Biochemist: The target is peptide deformylase from Cyanophyceae, the enzyme that removes the formyl group from newly made proteins. Where does our 84-residue minibinder sit on it?

Target: MENENAKEQNGKTRNILRRGEPLLRQIARPVGPELDARPFQQLIDDLIATAIATNGVGIAAPQVAASERVFVVASRPNARYPQAPHMEPTAMINPVLLDRSDAEVRDWEGCLSLPNCRAQVARAEEIWVEYWDRGGRVQRSHLQGFVARIFQHELDHLNGILFVDHVDVQDCISEAAYQKLLKQQVDNLGMGRRV

Starting binder: SRKRQLKERLKTYLRLGLQQLKRQRKTAKTKRLFKEYAKLKAMLNSIDFDDFDFEGDPEDDVMPLYNAVERFYRELFRLLRRRR

Folding the sequences together gives this model.
């Protein structure tokens, strides 16, 4: 049968800005009536396509040179994140962090805008959030674990913050070193990775 | 309903604006924007979006508030576009 993922993808991949580009440090502007317009809906489709094509689990509009308050959370198992939980790619417009747990979890993060850098970042374990979905309806959610981590990472992008801002430079490791560490963890457990 | 959905959108908009203002350095400009936020919040609270349905277009009734929120964001965006 036809590949259902290929049939559902209406977007075109976009170039991803790298660390150093000034737009990554801007505060993204709120989305208003343009939410219903074709160019904005196309941006959402392009964000989804870009995340899938790059084995990303999330992507924010500033990373594709669009300074607007929208990102996509697209957690799924892939080569970069073998243990990611599966979910439908979800656009989150004008996202707001309503509350967060005191408990934090340190875990590995990477960013498409910093392709050879991984670091452990502390994030709230649980968050309560509000956003508009792509149809303009307000959604409220309780997020936890990996998905909560993605949300916090992508929200930082909308505020001009990169994940390395949370760590010392000596704490970053290369992608190769990270993959070696991940493989050692799998070998030590004798099965799939657990985090 | 559409009226309730519009009310919720405006609440999200104002909440977002407040959070961005709280991140800014306290200046005369941010103090003025906090006062404008308070005015917009009061206007939102004073409108009964859950009244009986009228045959008129409910979006026309809220457009002045929507436009005021957009002006608030334009001024806020000027503060966000800068150097620290």

Structural biologist: Binder helix 1 lies across target strands carrying Val96, Glu130 and Trp132, while helix 3 meets the target loop around Pro30. All the structures and binding effects here are computed, and none has been tested experimentally.

Biochemist: With the starting design as the baseline, does p.Arg9Gln make the binder stick better?

Structural biologist: No, predicted binding is worse. In helix 1, Arg9 rests against target Trp132 and Gly136 and hydrogen-bonds to the Gly136 backbone. The mutant has no reliable placement, so I cannot say what the shorter, neutral glutamine retains.

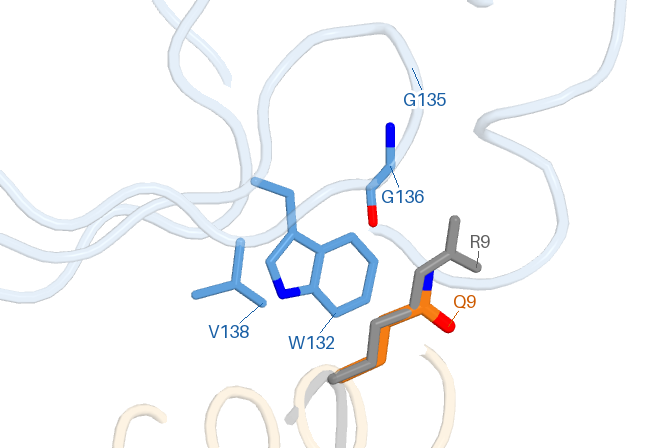
Binder p.Arg9Gln overlaid on the baseline pose near target Trp132 and Gly136, with the old side chain gray, the new one orange and target residues blue. Dashes in these pictures mark polar contacts in a single prediction; some don't hold up in repeat predictions, and the text doesn't count them.

Biochemist: Does p.Phe77Ala tighten or loosen the modelled complex?

Structural biologist: It loosens it. Phe77, in helix 3, lies against target Arg29, and the mutant's position is uncertain. A methyl group probably cannot cover the surface that the ring does.

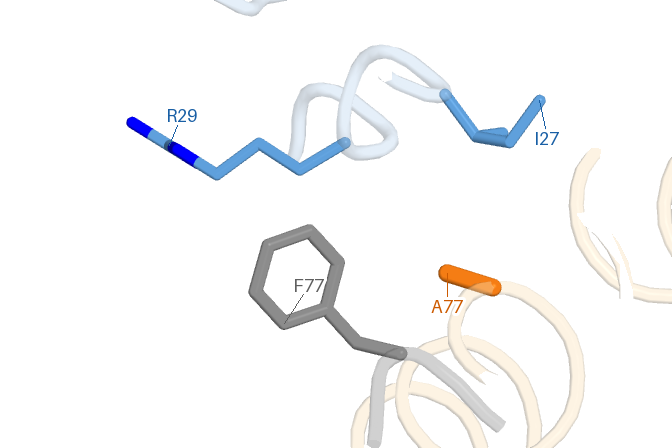
Binder p.Phe77Ala near target Ile27 and Arg29.

Biochemist: What happens to binding with p.Thr12Ser?

Structural biologist: Predicted binding increases. Thr12, in helix 1, hydrogen-bonds to target Glu130 and leans on Trp132. Serine keeps both contacts and adds a hydrogen bond to Trp132, while binder Gln5 gains one to the target Gly136 backbone. Losing the methyl may let the hydroxyl settle more comfortably. This mutant becomes the baseline.

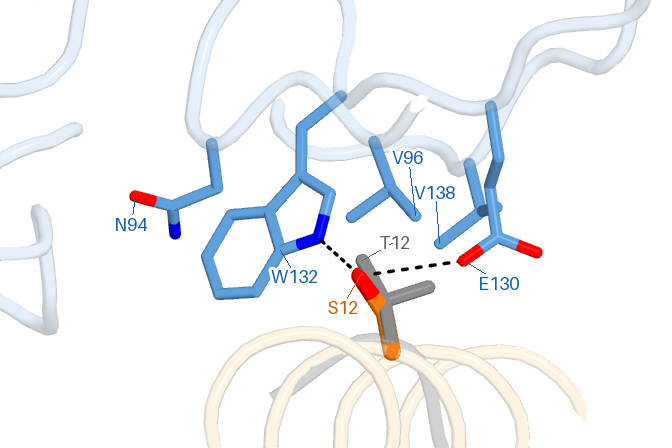
Binder p.Thr12Ser beside target Glu130 and Trp132.

Biochemist: What is your verdict on p.Tyr13Phe with p.Tyr66Phe?

Structural biologist: Neutral; computed binding is about flat, so the baseline stays. In helix 1, Phe13 gives up tyrosine's hydrogen bond to the target Val31 backbone, but keeps Trp132 and also meets Pro30. In helix 3, position 66 loses a faint contact with target Pro33, and binder Glu70 leaves that proline too. The two hydroxyls seem dispensable, at least together.

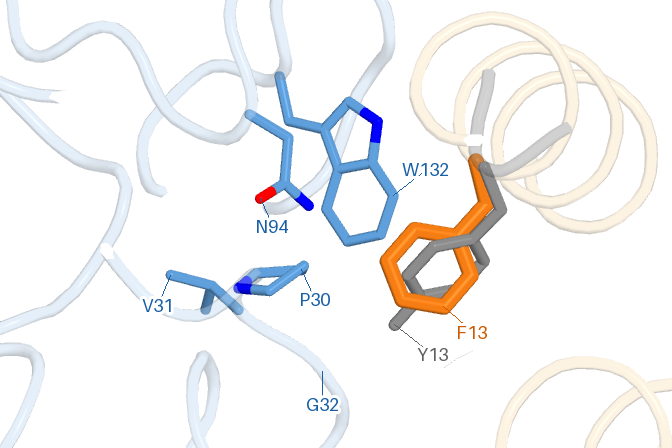
Binder p.Tyr13Phe near target Pro30, Val31 and Trp132.

Biochemist: If we swap in p.Arg23Lys, does the binder hold on any differently?

Structural biologist: Not really, by prediction. Arg23, in helix 1, lies against target Asn159, which lysine only grazes. That contact may matter little, and we keep arginine.

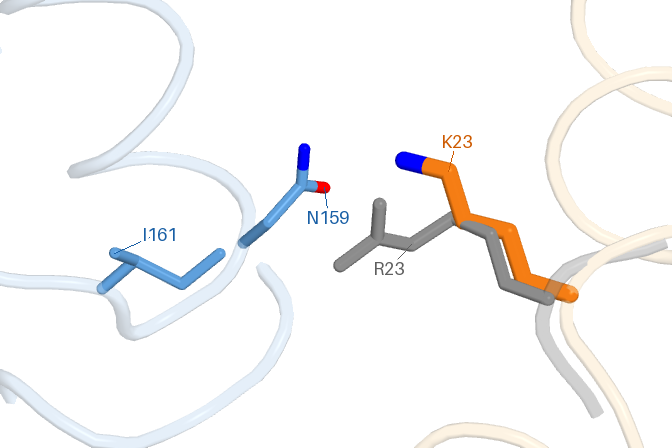
Binder p.Arg23Lys near target Asn159 and Ile161.

Biochemist: Should I expect p.Arg81Lys to boost binding?

Structural biologist: No, expect little change. Arg81, in helix 3, hydrogen-bonds to target Ser67 and the Ile27 backbone, though it sits near the similarly charged target Arg29. Lysine stays positive but makes no lasting contact, so those bonds appear expendable here. The baseline stands.

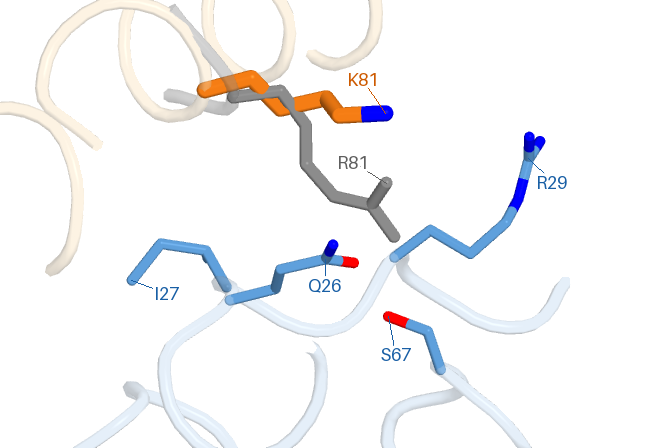
Binder p.Arg81Lys near target Ile27, Arg29 and Ser67.

Biochemist: Do p.Glu8Met and p.Leu16Tyr together improve the grip?

Structural biologist: No, predicted binding is far worse, with no dependable pose. In the baseline's helix 1, Glu8 touches target Val138 and forms a salt bridge with Arg140, while Leu16 fits against target Asn94 and Val96. Methionine removes the charge and tyrosine may crowd the leucine's place, but I cannot separate their effects.

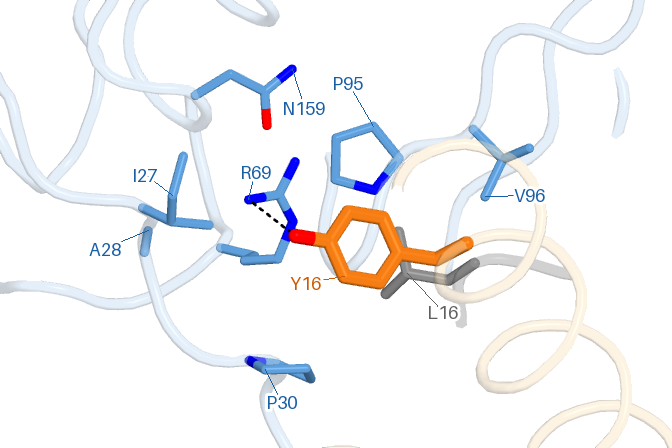
Binder p.Leu16Tyr near target Arg69, Pro95 and Val96.

Biochemist: Is the modelled complex tighter or looser with p.Tyr66Asp?

Structural biologist: Much looser, and the binder cannot be placed with confidence. Tyr66 only brushes target Pro33, so its contacts don't explain this. Since phenylalanine was tolerated in the earlier pair, the ring may support the binder's own fold, or a negative charge may be unwelcome here.

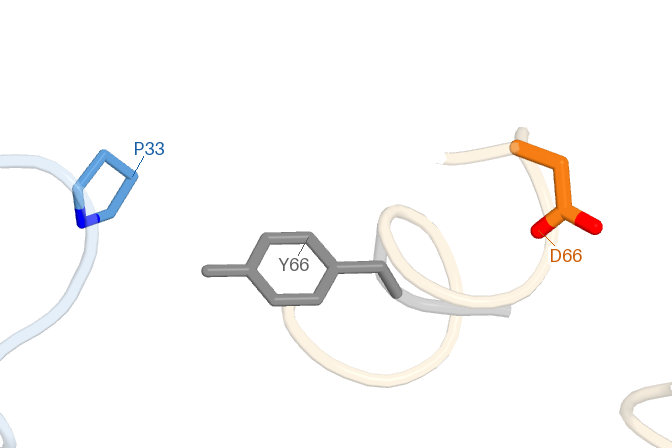
Binder p.Tyr66Asp overlaid on the baseline pose near target Pro33.

Biochemist: What happens if I introduce p.Glu8Lys and p.Tyr73Thr?

Structural biologist: Predicted binding falls sharply, and the pose is unresolved. Lysine puts a positive charge where Glu8 pairs with target Arg140. In helix 3, threonine removes the ring that Tyr73 lays on target Pro30. Either substitution could be responsible, or both.

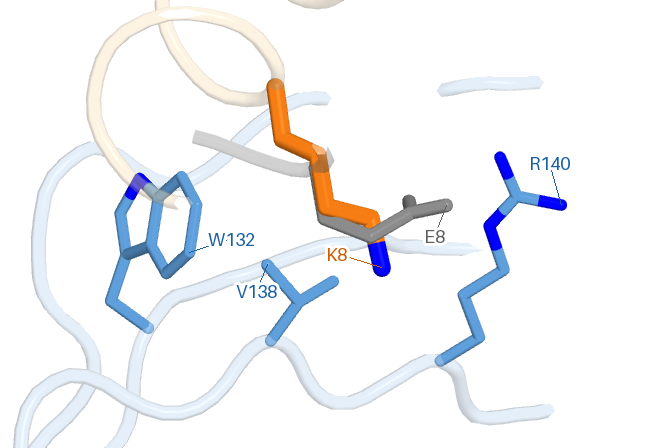
Binder p.Glu8Lys near target Val138 and Arg140.

Biochemist: How would you judge p.Gln19Ser with p.Tyr73Trp?

Structural biologist: Very favourable; predicted binding rises greatly. In helix 1, Gln19 hydrogen-bonds to the target Leu97 backbone, whereas serine just skims Val96. Trp73 stays on target Pro30, and its broader ring may cover the proline better, though neither substitution is tested alone. Binder Glu8 loses its salt bridge, and binder Arg15 and Glu70 leave target Val96 and Pro33, respectively, so the contacts alone don't account for the gain. Both substitutions enter the baseline.

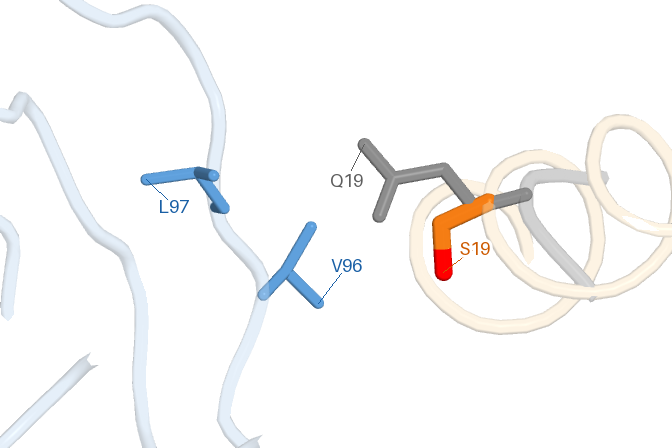
Binder p.Gln19Ser near target Val96 and Leu97.

Biochemist: Does the binder hold differently with p.Arg9Gln and p.Leu10Gln?

Structural biologist: Yes, it is predicted to lose much of its hold, and it adopts another pose. Position 9 leaves target Trp132 and Gly136, and the two glutamines only graze target Arg29 and Ile27. Leu10, in helix 1, has no persistent target contact in the baseline, so it might support the binder's fold, but this pair cannot show that.

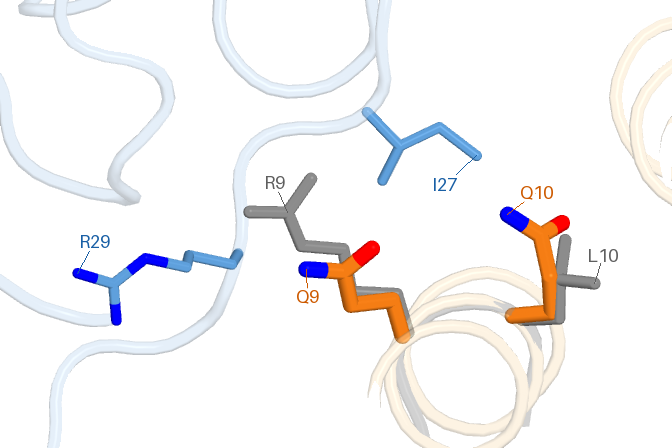
Binder p.Arg9Gln and p.Leu10Gln, with the old binder overlaid, near target Ile27 and Arg29.

Biochemist: Should I expect a boost from p.Arg9Phe with p.Arg84Met?

Structural biologist: No, expect a steep decline, again with a changed pose. Phe9 meets target Asn94, Val96 and Trp132, but its ring cannot donate a hydrogen bond to Gly136. At the binder's tail, Met84 touches target Arg100, whereas Arg84 has no regular partner. New contacts in a different pose need not mean a better fit.

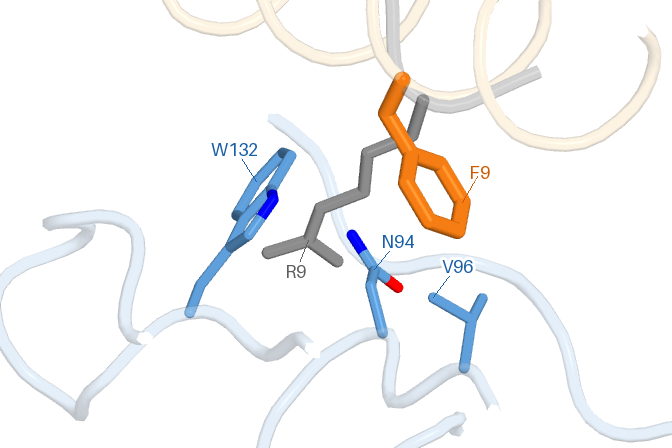
Binder p.Arg9Phe, with the old binder overlaid, near target Asn94, Val96 and Trp132.

Biochemist: Would p.Gln5Val with p.Ser12Asp make it stick better?

Structural biologist: No, computed binding is far worse, and no trustworthy pose emerges. In helix 1, valine cannot reproduce Gln5's side-chain hydrogen bonding at target Gly136. Aspartate replaces the hydroxyl that bonds to target Glu130 and Trp132, bringing acid next to acid. Repulsion is plausible, but the substitutions come together.

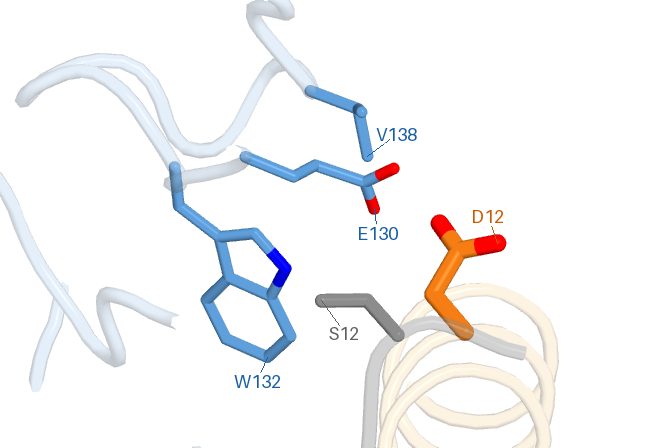
Binder p.Ser12Asp beside target Glu130 and Trp132.

Biochemist: On this baseline, does p.Phe77Ala tighten or loosen the model?

Structural biologist: It loosens it greatly. Phe77 now spans target Ala28, Arg29 and Pro30, while alanine keeps no stable contact. Binder Arg81 also loses its hydrogen bonds to target Ile27 and Ser67. With losses on two baselines, the ring seems to anchor helix 3 to this loop.

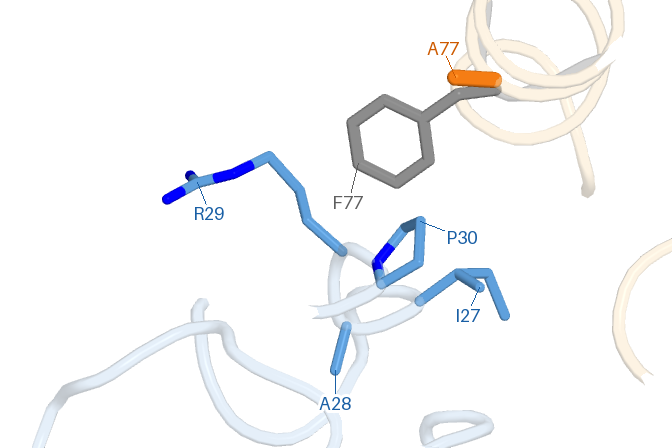
Binder p.Phe77Ala near target Ala28, Arg29 and Pro30.

Biochemist: And what happens to binding with p.Arg84Gln?

Structural biologist: Predicted binding stays about level. The terminal arginine has no consistent target contact, and glutamine only brushes target Arg25, Gln26 and Ile27. Binder Glu8 regains its salt bridge with target Arg140 without evident benefit, so the baseline stays.

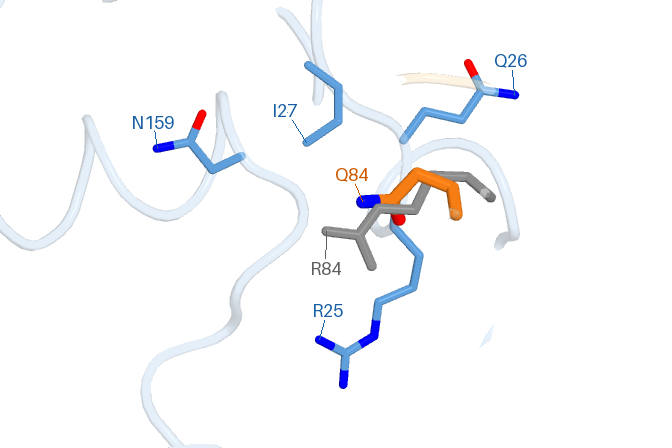
Binder p.Arg84Gln near target Arg25, Gln26 and Ile27.

Biochemist: What verdict would you give p.Arg9Gln with p.Asp57Asn?

Structural biologist: Neutral; predicted binding is roughly flat. Gln9 loses arginine's packing against target Gly136, but keeps the backbone hydrogen bond there and the contact with Trp132. Binder position 57, in a loop, has no steady target partner before or after. Neither substitution is carried forward.

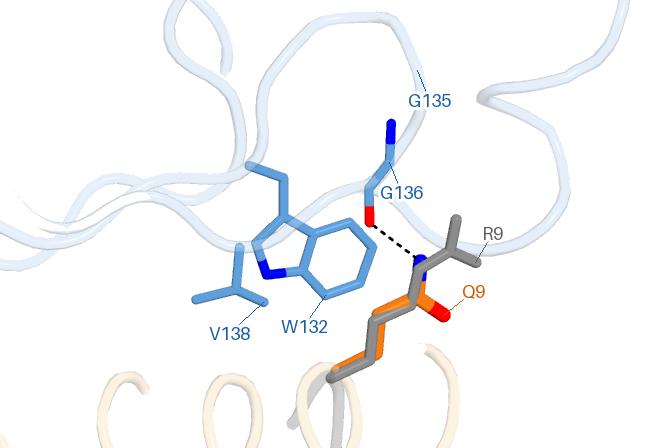
Binder p.Arg9Gln near target Trp132 and Gly136.

Biochemist: If we swap in p.Arg81Leu, does the hold change?

Structural biologist: Yes, the modelled hold weakens. Arg81 lies against target Gln26 and hydrogen-bonds to Ile27 and Ser67, and leucine keeps none of this. Lysine also lost the bonds without a penalty, on an earlier baseline, so a long, positive side chain may matter more than the particular bonds.

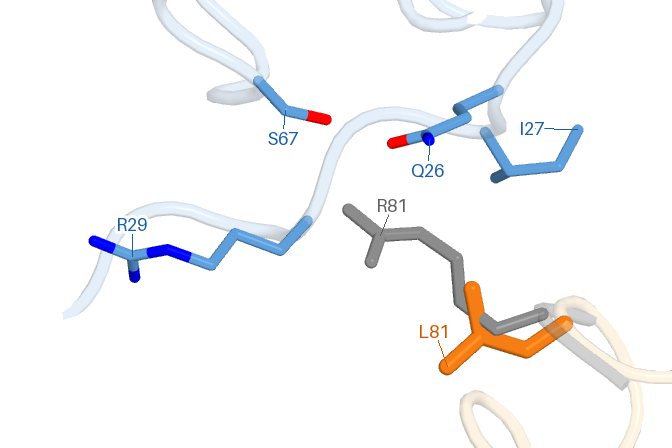
Binder p.Arg81Leu near target Gln26, Ile27 and Ser67.

Biochemist: Should I expect p.Arg9Gln alone to boost binding on this baseline?

Structural biologist: No, expect essentially no change. Gln9 again touches target Trp132 and hydrogen-bonds to the Gly136 backbone, and the baseline stays. The same substitution hurt the starting design, so the improved interface may be more forgiving. This also points to p.Leu10Gln, alone or in combination, as the trouble in that earlier pair.

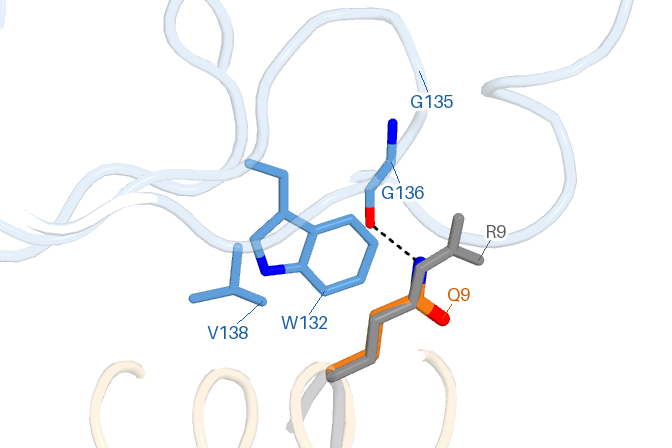
Binder p.Arg9Gln alone near target Trp132, Gly136 and Val138.

Biochemist: Which design comes out best overall?

Structural biologist: The one carrying p.Thr12Ser, p.Gln19Ser and p.Tyr73Trp. Its predicted binding is far better than the starting design's, and its interface is modelled with confidence.

Final binder: SRKRQLKERLKSYLRLGLSQLKRQRKTAKTKRLFKEYAKLKAMLNSIDFDDFDFEGDPEDDVMPLYNAVERFWRELFRLLRRRR

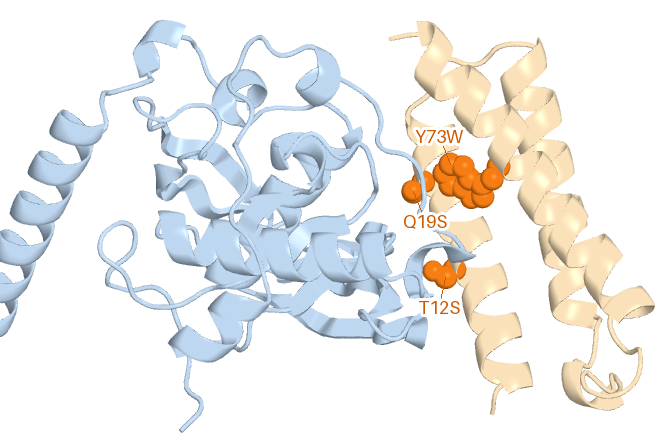
The whole final complex, with the target pale blue, the binder pale orange and side chains that differ from the start as orange spheres.

Biochemist: So what does this target want from a binder?

Structural biologist: On helix 1, the predictions favour a small hydroxyl at position 12, against target Glu130 and Trp132. Position 9 suits a side chain that can lie on Trp132 and donate a hydrogen bond to Gly136, with arginine more dependable than glutamine. Binder Gln5, an aromatic at 13 and Leu16 complete that face, although they are only varied in pairs.

On helix 3, the models favour large rings against the target loop around Pro30: phenylalanine at 77 and tryptophan at 73, the latter together with serine at 19. Position 81 appears to prefer arginine or lysine, while positions 23 and 84 tolerate the polar replacements tried.

The predictions argue against alanine at 77, aspartate at 66 and leucine at 81. With less certainty, since they come from paired substitutions, they also discourage an acid at 12, a small residue at 73, more bulk at 16, phenylalanine at 9, glutamine at 10, and methionine or lysine at 8.